Side-chain swaps in a minibinder against a transcriptional repressor

The target is a transcriptional repressor, possibly just one domain of it.

Target sequence: MERKTRQRDAIRRAFGGTERPLSPQEVLDAAQEEVAGLSIATVYRTLKTLLDEAWLVLVELPGEPPRYERAGKHHHHHFRCRGCGRVYEIHGCPGNLASLLPAGFQLEQHDILLYGRCAECVAAS

Starting binder sequence: KKKKKKKKLFKKMSRKERLEYYQEELEDIIDALYFLMEYDFDGDDYFEDFQEILDEVKQQDDPELQELVEEAEHLLREFERRIRRRRR

A model of the two together, with the target as the first chain:
Amino acid sequence: MERKTRQRDAIRRAFGGTERPLSPQEVLDAAQEEVAGLSIATVYRTLKTLLDEAWLVLVELPGEPPRYERAGKHHHHHFRCRGCGRVYEIHGCPGNLASLLPAGFQLEQHDILLYGRCAECVAAS
Amino acid sequence: KKKKKKKKLFKKMSRKERLEYYQEELEDIIDALYFLMEYDFDGDDYFEDFQEILDEVKQQDDPELQELVEEAEHLLREFERRIRRRRR
């Protein structure tokens, strides 16, 4: 009981330390600093629980394992760096997306995923 | 490095605490595998980690863990079959 609470709190804090969506491994790496012996299996179970509670949402990446981020964030987009594999939260929205729709259609959401190299990877090359 | 940290943890644990640790690890493996297979997530890189934990628990040869070990082993074999299908 107490061990599971410590594990859950450490995993939740991993998301409080960053604005980026995280992979299960990135969550494990951050949370292991607080909880000795934390396994990837525990991370996956906890991520499922947090998804079911709507505390997290998935960031889907075509052809790749998803990332996880806090629910309830303001509208934003994602950038996947092909150099380091990190996913970044990107703010800003192209206007006029609704104008692409036929008359009588209502735009309810959109998702934009960009690929490239982050500033750190560009500088390292 | 993982084994070194685990050895230090186990030195401080009673037998009852070690049993609870293994029960929780098996339950977590079972839940993780259900999650991965339900959503068809790519968790292939972690197959060896799951197998290593399962093998360690089987070495304890504890009757209280037998049902969880059997369930975890069944699911891990199903997960392994999915990995092989994806690689073909």
């Amino acid at each position: 009981m107490e061990r599971k609470t410590r594990q859950r709190d450490a995993i939740r804090r991993a998301f409080g330390g960053t604005e980026r969506p995280l992979s299960p491994q990135e969550v494990l790496d951050a949370a292991q600093e607080e909880v000795a012996g934390l396994s990837i299996a525990t991370v996956y179970r906890t991520l499922k629980t947090l998804l079911d509670e709507a505390w997290l949402v998935l960031v889907e990446l075509p052809g790749e394992p998803p990332r996880y981020e806090r629910a309830g964030k303001h509208h934003h987009h994602h950038f996947r760096c092909r150099g380091c594999g990190r996913v970044y939260e990107i703010h800003g929205c192209p206007g006029n997306l609704a104008s692409l729709l036929p008359a009588g259609f209502q735009l309810e959401q959109h998702d934009i995923l960009l690929y490239g190299r982050c500033a750190e990877c560009v500088a390292a090359s | 490095k993982k084994k070194k940290k685990k050895k230090k943890l186990f030195k401080k644990m009673s037998r009852k605490e070690r049993l609870e640790y293994y029960q929780e690890e098996l339950e977590d493996i079972i839940d993780a595998l259900y999650f991965l297979m339900e959503y068809d997530f790519d968790g292939d890189d972690y197959f060896e980690d799951f197998q290593e934990i399962l093998d360690e628990v089987k070495q304890q040869d504890d009757p209280e863990l037998q049902e969880l070990v059997e369930e975890a082993e069944h699911l891990l074999r199903e997960f392994e079959r999915r990995i092989r299908r994806r690689r073909r």

Every gain, loss or lack of effect described here is a computational estimate, as is every structure, and none was measured.

The first mutant was D28E, in the binder's second helix. D28 lay against the target's A41 and T42, hydrogen bonded to T42 and formed a salt bridge with R45. The swap was predicted to impair binding severely, and the starting design stayed as the current lead. No reliable binding arrangement emerged. Glutamate keeps the charge but is a methylene longer, so this site probably needs the acid at aspartate's reach.

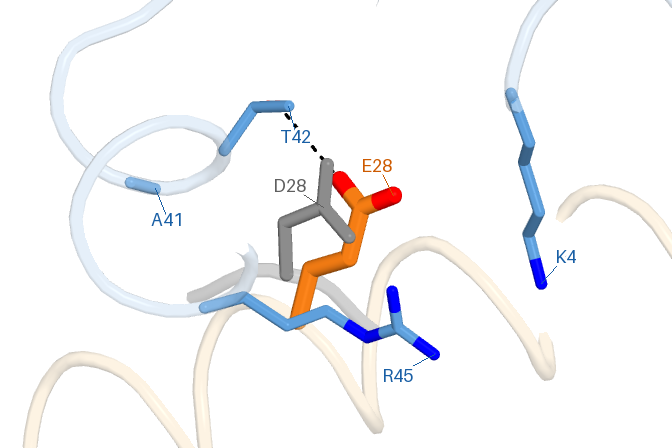
Binder swap D28E beside target A41, T42 and R45, with the old side chain gray, the new one orange and target residues blue. Here and below, any dashes link polar atoms that lie close in one sampled model; the discussion ignores those that don't recur across predictions.

Next came L9E, at a first-helix position with no lasting contact to the target. It was predicted to be neutral and was not kept. The glutamate found no partner either, which may be why the added charge mattered so little.

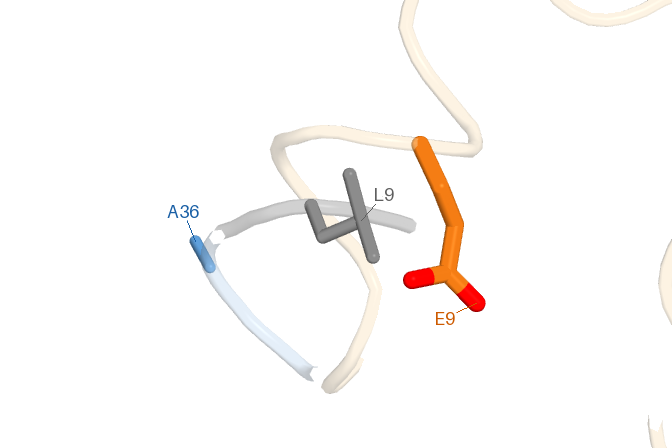
Binder swap L9E near target A36.

E25F and Y46I went in together. The binder's E25 paired with target R3 and hydrogen bonded to S39, while Y46, in the third helix, hydrogen bonded to target Q25 and rested on I40 and Y44. Predicted binding was essentially unchanged, so the current lead stood. F25 leaned on target S39, and I46 touched only Y44. Neither original side chain seemed indispensable, although opposing effects could have cancelled.

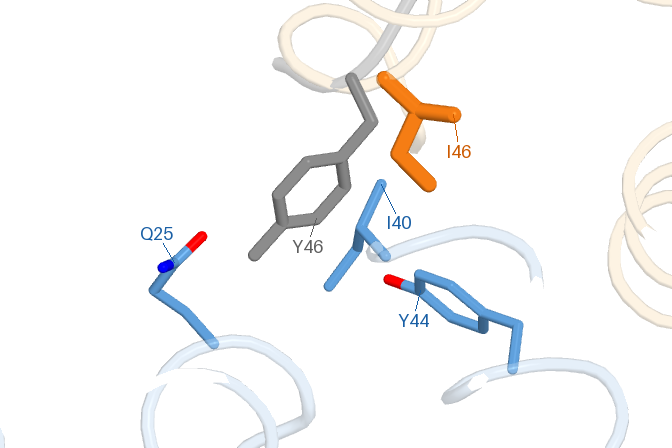
Binder swap Y46I with target Q25, I40 and Y44.

D31E lengthened a second-helix acid that sat against the target's R45. This mutant was predicted to improve binding and became the current lead. E31 still lay along R45. Elsewhere, binder K2 and L9 reached target Q32 and A36, and binder Y21 hydrogen bonded to the backbone of target G37, while the bonds from binder E27 to target K4 and binder Y46 to target Q25 were lost. A longer acid may suit the flexible arginine, but the local contacts did not clearly explain the gain.

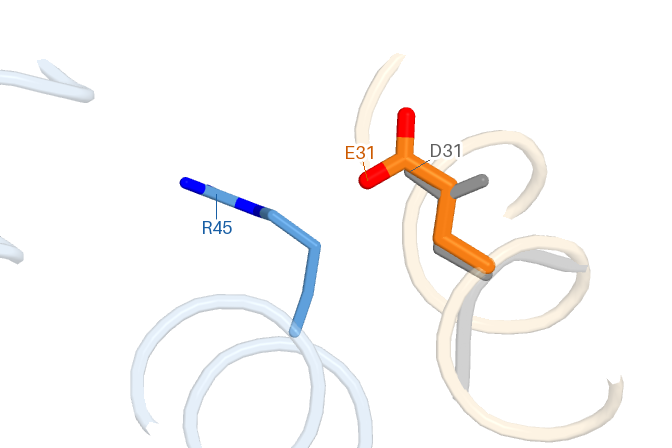
Binder swap D31E next to target R45.

K2S shortened a lysine near the binder's N terminus that rested on target Q32. The predicted effect was neutral, and the swap was left out. Serine only grazed Q32, suggesting that the lysine's contact had been worth little.

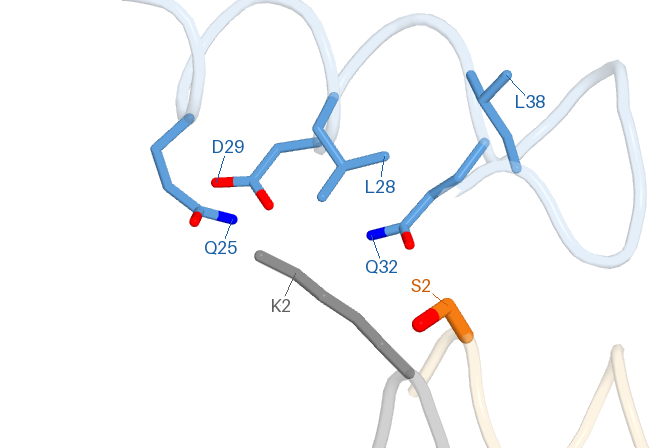
Binder swap K2S with target Q25, L28, D29, Q32 and L38.

The next mutant combined F35Y with D45E. F35, in the binder's second helix, nestled against target Y44, K48 and L51, whereas the binder's D45 had no regular partner. The pair performed about as well as the current lead in silico and was not adopted. Y35 stayed on Y44 and K48, giving up L51 but hydrogen bonding to target Y68, and E45 remained unengaged. Keeping an aromatic ring probably preserved most of the fit.

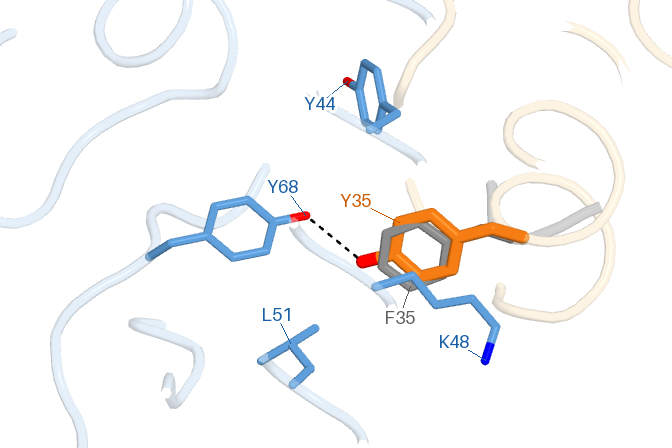
Binder swap F35Y among target Y44, K48, L51 and Y68.

F35K replaced that same ring, seated on target Y44, K48 and L51, with a lysine. It was predicted to be strongly deleterious and was discarded. The complex could not be modelled with confidence. Lysine lacks a flat nonpolar face and would bring a positive charge close to target K48, both plausible reasons for the drop.

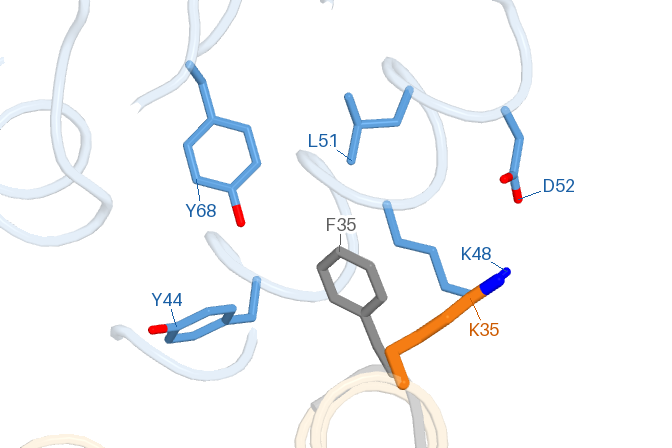
Binder swap F35K laid onto the earlier design's pose, with target Y44, K48, L51, D52 and Y68.

F35Q was then paired with L36V, changing neighboring binder residues that both touched target Y44, with F35 also covering K48 and L51. The mutant was expected to reduce affinity, so the current lead held. Q35 hydrogen bonded to the backbone of Y44 but no longer reached K48 or L51, while V36 still touched Y44. The contacts that binder K2, L9 and Y21 had gained with D31E also vanished. Reduced nonpolar coverage was a likely cause, though the blame could not be divided between the swaps.

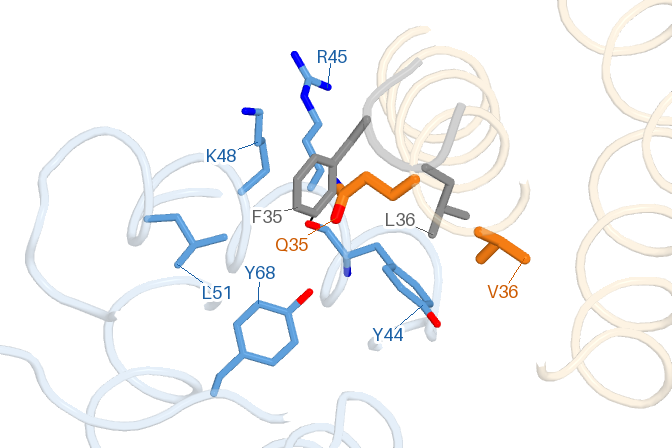
Binder swaps F35Q and L36V with target Y44, R45, K48, L51 and Y68.

K5A and Y46A were tested together. The binder's K5 just brushed target E33, while Y46 by now spread across target P24, Q25, I40 and Y44 and hydrogen bonded to the Q25 backbone. The double alanine mutant outperformed the current lead in silico and replaced it. A5 had no persistent contact, A46 touched only Y44, and binder E31 gained a salt bridge with target R45. Removing bulk may have let the helices settle more comfortably, but neither swap was tested alone. As with Y46I, the tyrosine appeared dispensable despite its broad footprint.

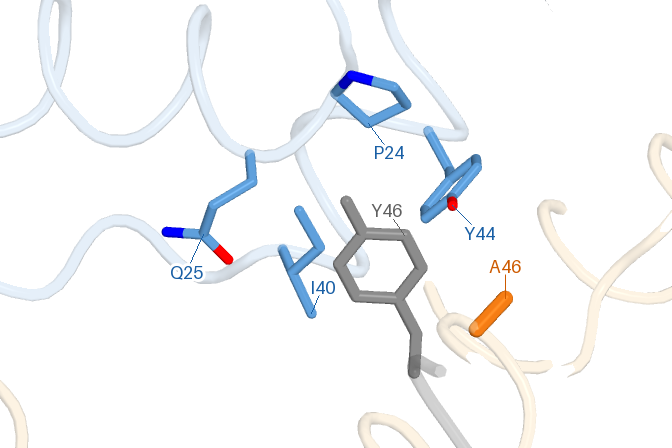
Binder swap Y46A with target P24, Q25, I40 and Y44.

F35Y and L36V came next as a pair, again at the binder residues covering target Y44 and, through F35, K48 and L51. This combination was predicted to impair binding and was dropped. Y35 once more traded L51 for a hydrogen bond to Y68, V36 stayed on Y44, and binder E31 lost its salt bridge to target R45. Since F35Y had been tolerated earlier, suspicion fell on valine, which is shorter than leucine and less suited to a helix. The backgrounds differed, however, so that remained an inference.

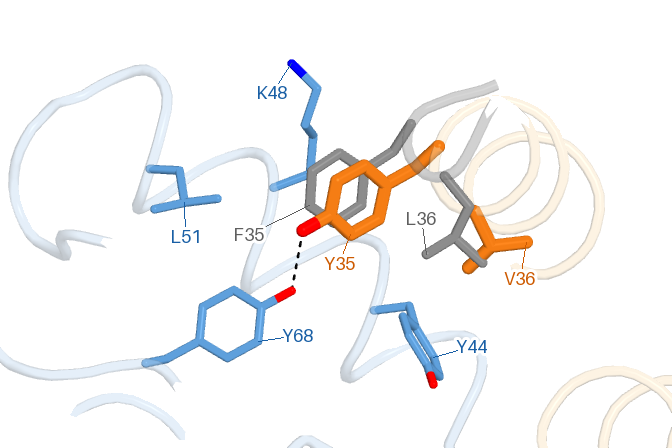
Binder swaps F35Y and L36V with target Y44, K48, L51 and Y68.

Another mutant carried E24K and F41W. E24, in the binder's second helix, formed a salt bridge with target R3 and a hydrogen bond with Q7, and the binder's loop residue F41 lay on target L58 and P66. It underperformed in silico, leaving the current lead in place. K24 kept the Q7 bond and touched target K4, but lost R3 and sat near the like-charged R45. W41 retained the phenylalanine's partners, while the contacts from binder E31 to target R45 and binder F35 to target Y44 weakened or disappeared. Reversing the charge beside a basic patch was the more obvious suspect, though the larger ring may have contributed.

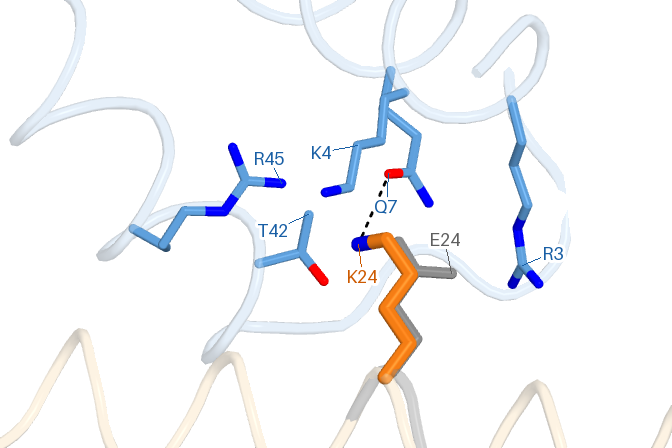
Binder swap E24K with target R3, K4, Q7, T42 and R45.

D28G and D42G turned two binder aspartates into glycines. D28 was engaged with target A41, T42 and R45, whereas the loop residue D42 only skimmed target G63 and P65. A large loss of affinity was predicted, and neither swap was kept. G28 had lost both the hydrogen bond and the salt bridge, remaining in faint contact with A41 and R45, and G42 still skimmed P65. Glycine also tends to destabilize helices. Taken with D28E, this suggested that position 28 needs both the acid and its particular length.

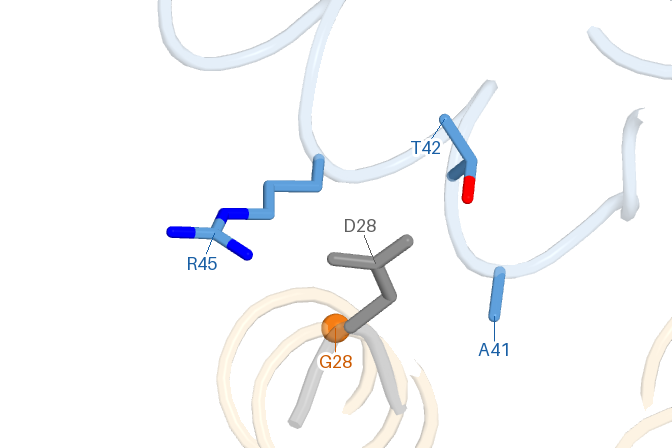
Binder swap D28G with target A41, T42 and R45.

E25M was combined with F50Y. The binder's E25 hydrogen bonded to target S39, and F50, in the third helix, pressed against target I40, A41 and Y44. The pair was predicted to be highly deleterious and was set aside. No trustworthy pose was obtained. Because position 25 had accepted phenylalanine in an earlier pair, the likelier problem was the added hydroxyl at 50, in a snug nonpolar site, but this was not isolated.

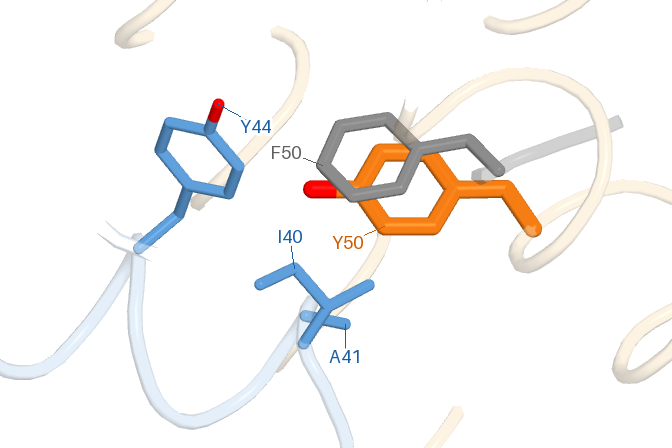
Binder swap F50Y with target I40, A41 and Y44.

E80K reversed a charge in the binder's fourth helix, where the glutamate made no sustained target contact. No real change in affinity was expected from the result, and the current lead stayed. The lysine was also clear of the target, consistent with a position outside the interface.

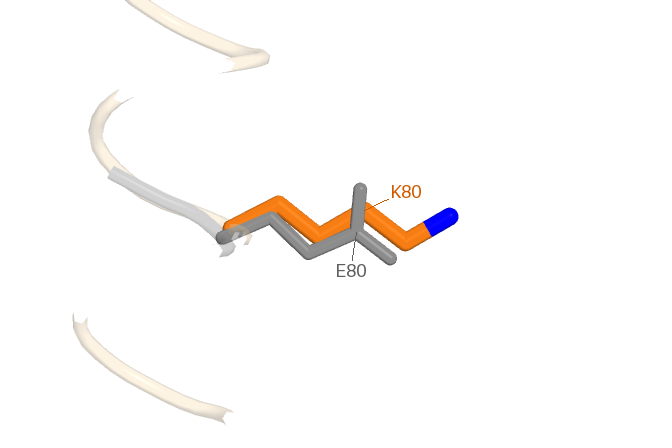
Binder swap E80K, with no target residue close enough to be drawn.

E24D arrived with Q60I. The binder's E24 still engaged target R3 and Q7, and Q60 sat in a binder loop with no stable target contact. This mutant was expected to enhance affinity and took over as the current lead. D24 kept the R3 salt bridge but let go of Q7, and I60 stayed off the interface. Binder D45 gained a hydrogen bond to target Y44 and binder A46 reached target I40, while the salt bridge from binder E31 to target R45 lapsed. The shorter acid may have allowed closer seating of the third helix, although an indirect effect of I60 could not be excluded.

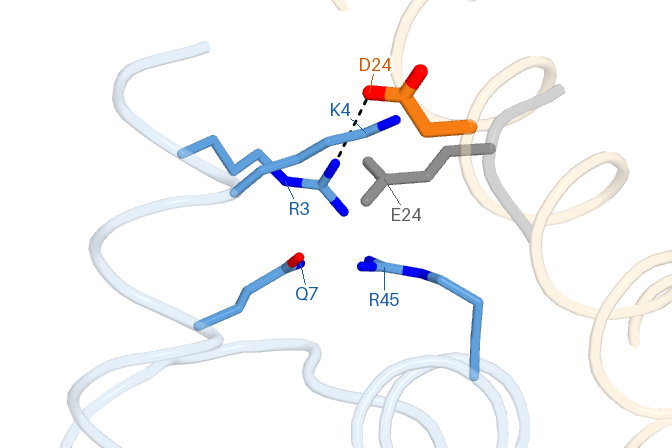
Binder swap E24D with target R3, K4, Q7 and R45.

E27R and F50Q followed. The binder's E27 no longer had a consistent partner, and F50 rested on target I40 and A41. Binding was predicted to be impaired, so both were rejected. R27 made no lasting contact, and Q50 hardly reached I40. Binder F47 picked up target Y44, but binder D45 and A46 lost it, and binder D49 left target I40. As with F50Y, a more polar residue at 50 probably suited this surface poorly, though an arginine on the binder's acidic helix might also have hurt.

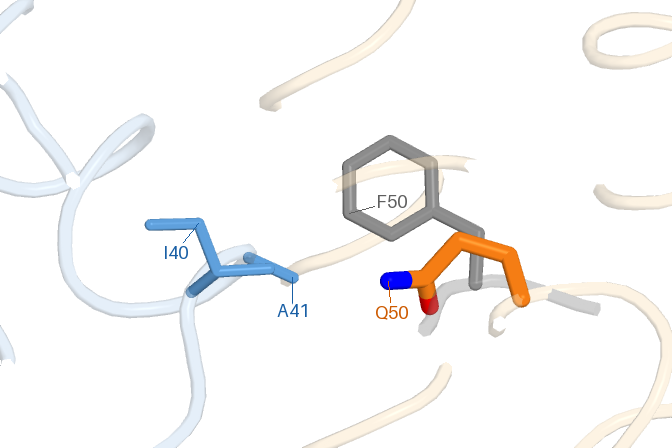
Binder swap F50Q with target I40 and A41.

K2S was tried on this newer background, where the binder's K2 only brushed target Q32. Again it was predicted to be neutral and was not retained. Serine made a similarly faint contact, and a new hydrogen bond from binder E25 to target T42 brought no evident benefit.

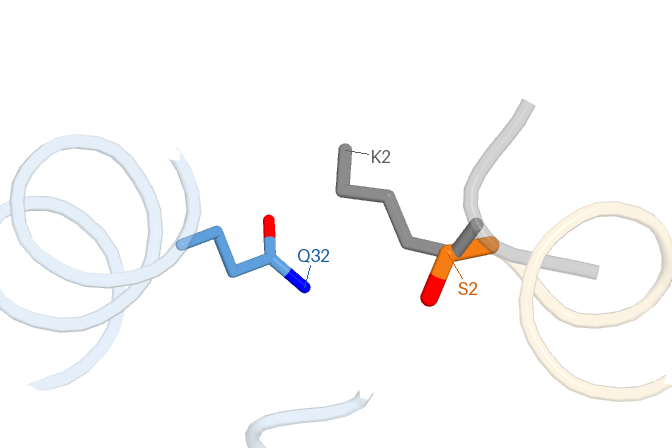
Binder swap K2S near target Q32.

The best design overall was therefore the E24D and Q60I mutant, which also carried D31E, K5A and Y46A. It far outperformed the starting design in silico, and its interface was modelled with confidence.

Final binder sequence: KKKKAKKKLFKKMSRKERLEYYQDELEDIIEALYFLMEYDFDGDDAFEDFQEILDEVKQIDDPELQELVEEAEHLLREFERRIRRRRR

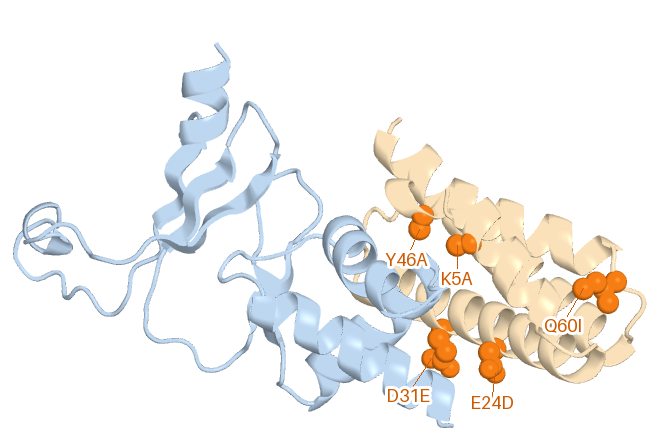
The whole final complex, with the target pale blue, the binder pale orange and side chains that differ from the start as orange spheres.

For this target, the predictions favored an acidic binder helix facing the basic R3 and R45. Aspartate at binder position 28, linking target T42 and R45, looked the most exacting requirement. An acid at 24 facing R3 and glutamate at 31 along R45 were also favored, while E25 bonded to target R3 and S39 but appeared more replaceable.

The nonpolar side of the interface favored an aromatic ring at binder 35 against target Y44, K48 and L51, leucine at 36 on Y44, and phenylalanine at 50 on I40 and A41. Binder F41 covered target L58 and P66, and a small alanine sufficed at binder 46. Binder positions 2, 9 and 80 made little difference with the swaps tried. The predictions argued against lengthening or removing the side chain of D28 and against lysine at 35. With less certainty, since these came in pairs, they also disfavored lysine at 24, glutamine at 35, valine at 36 and more polar residues at 50.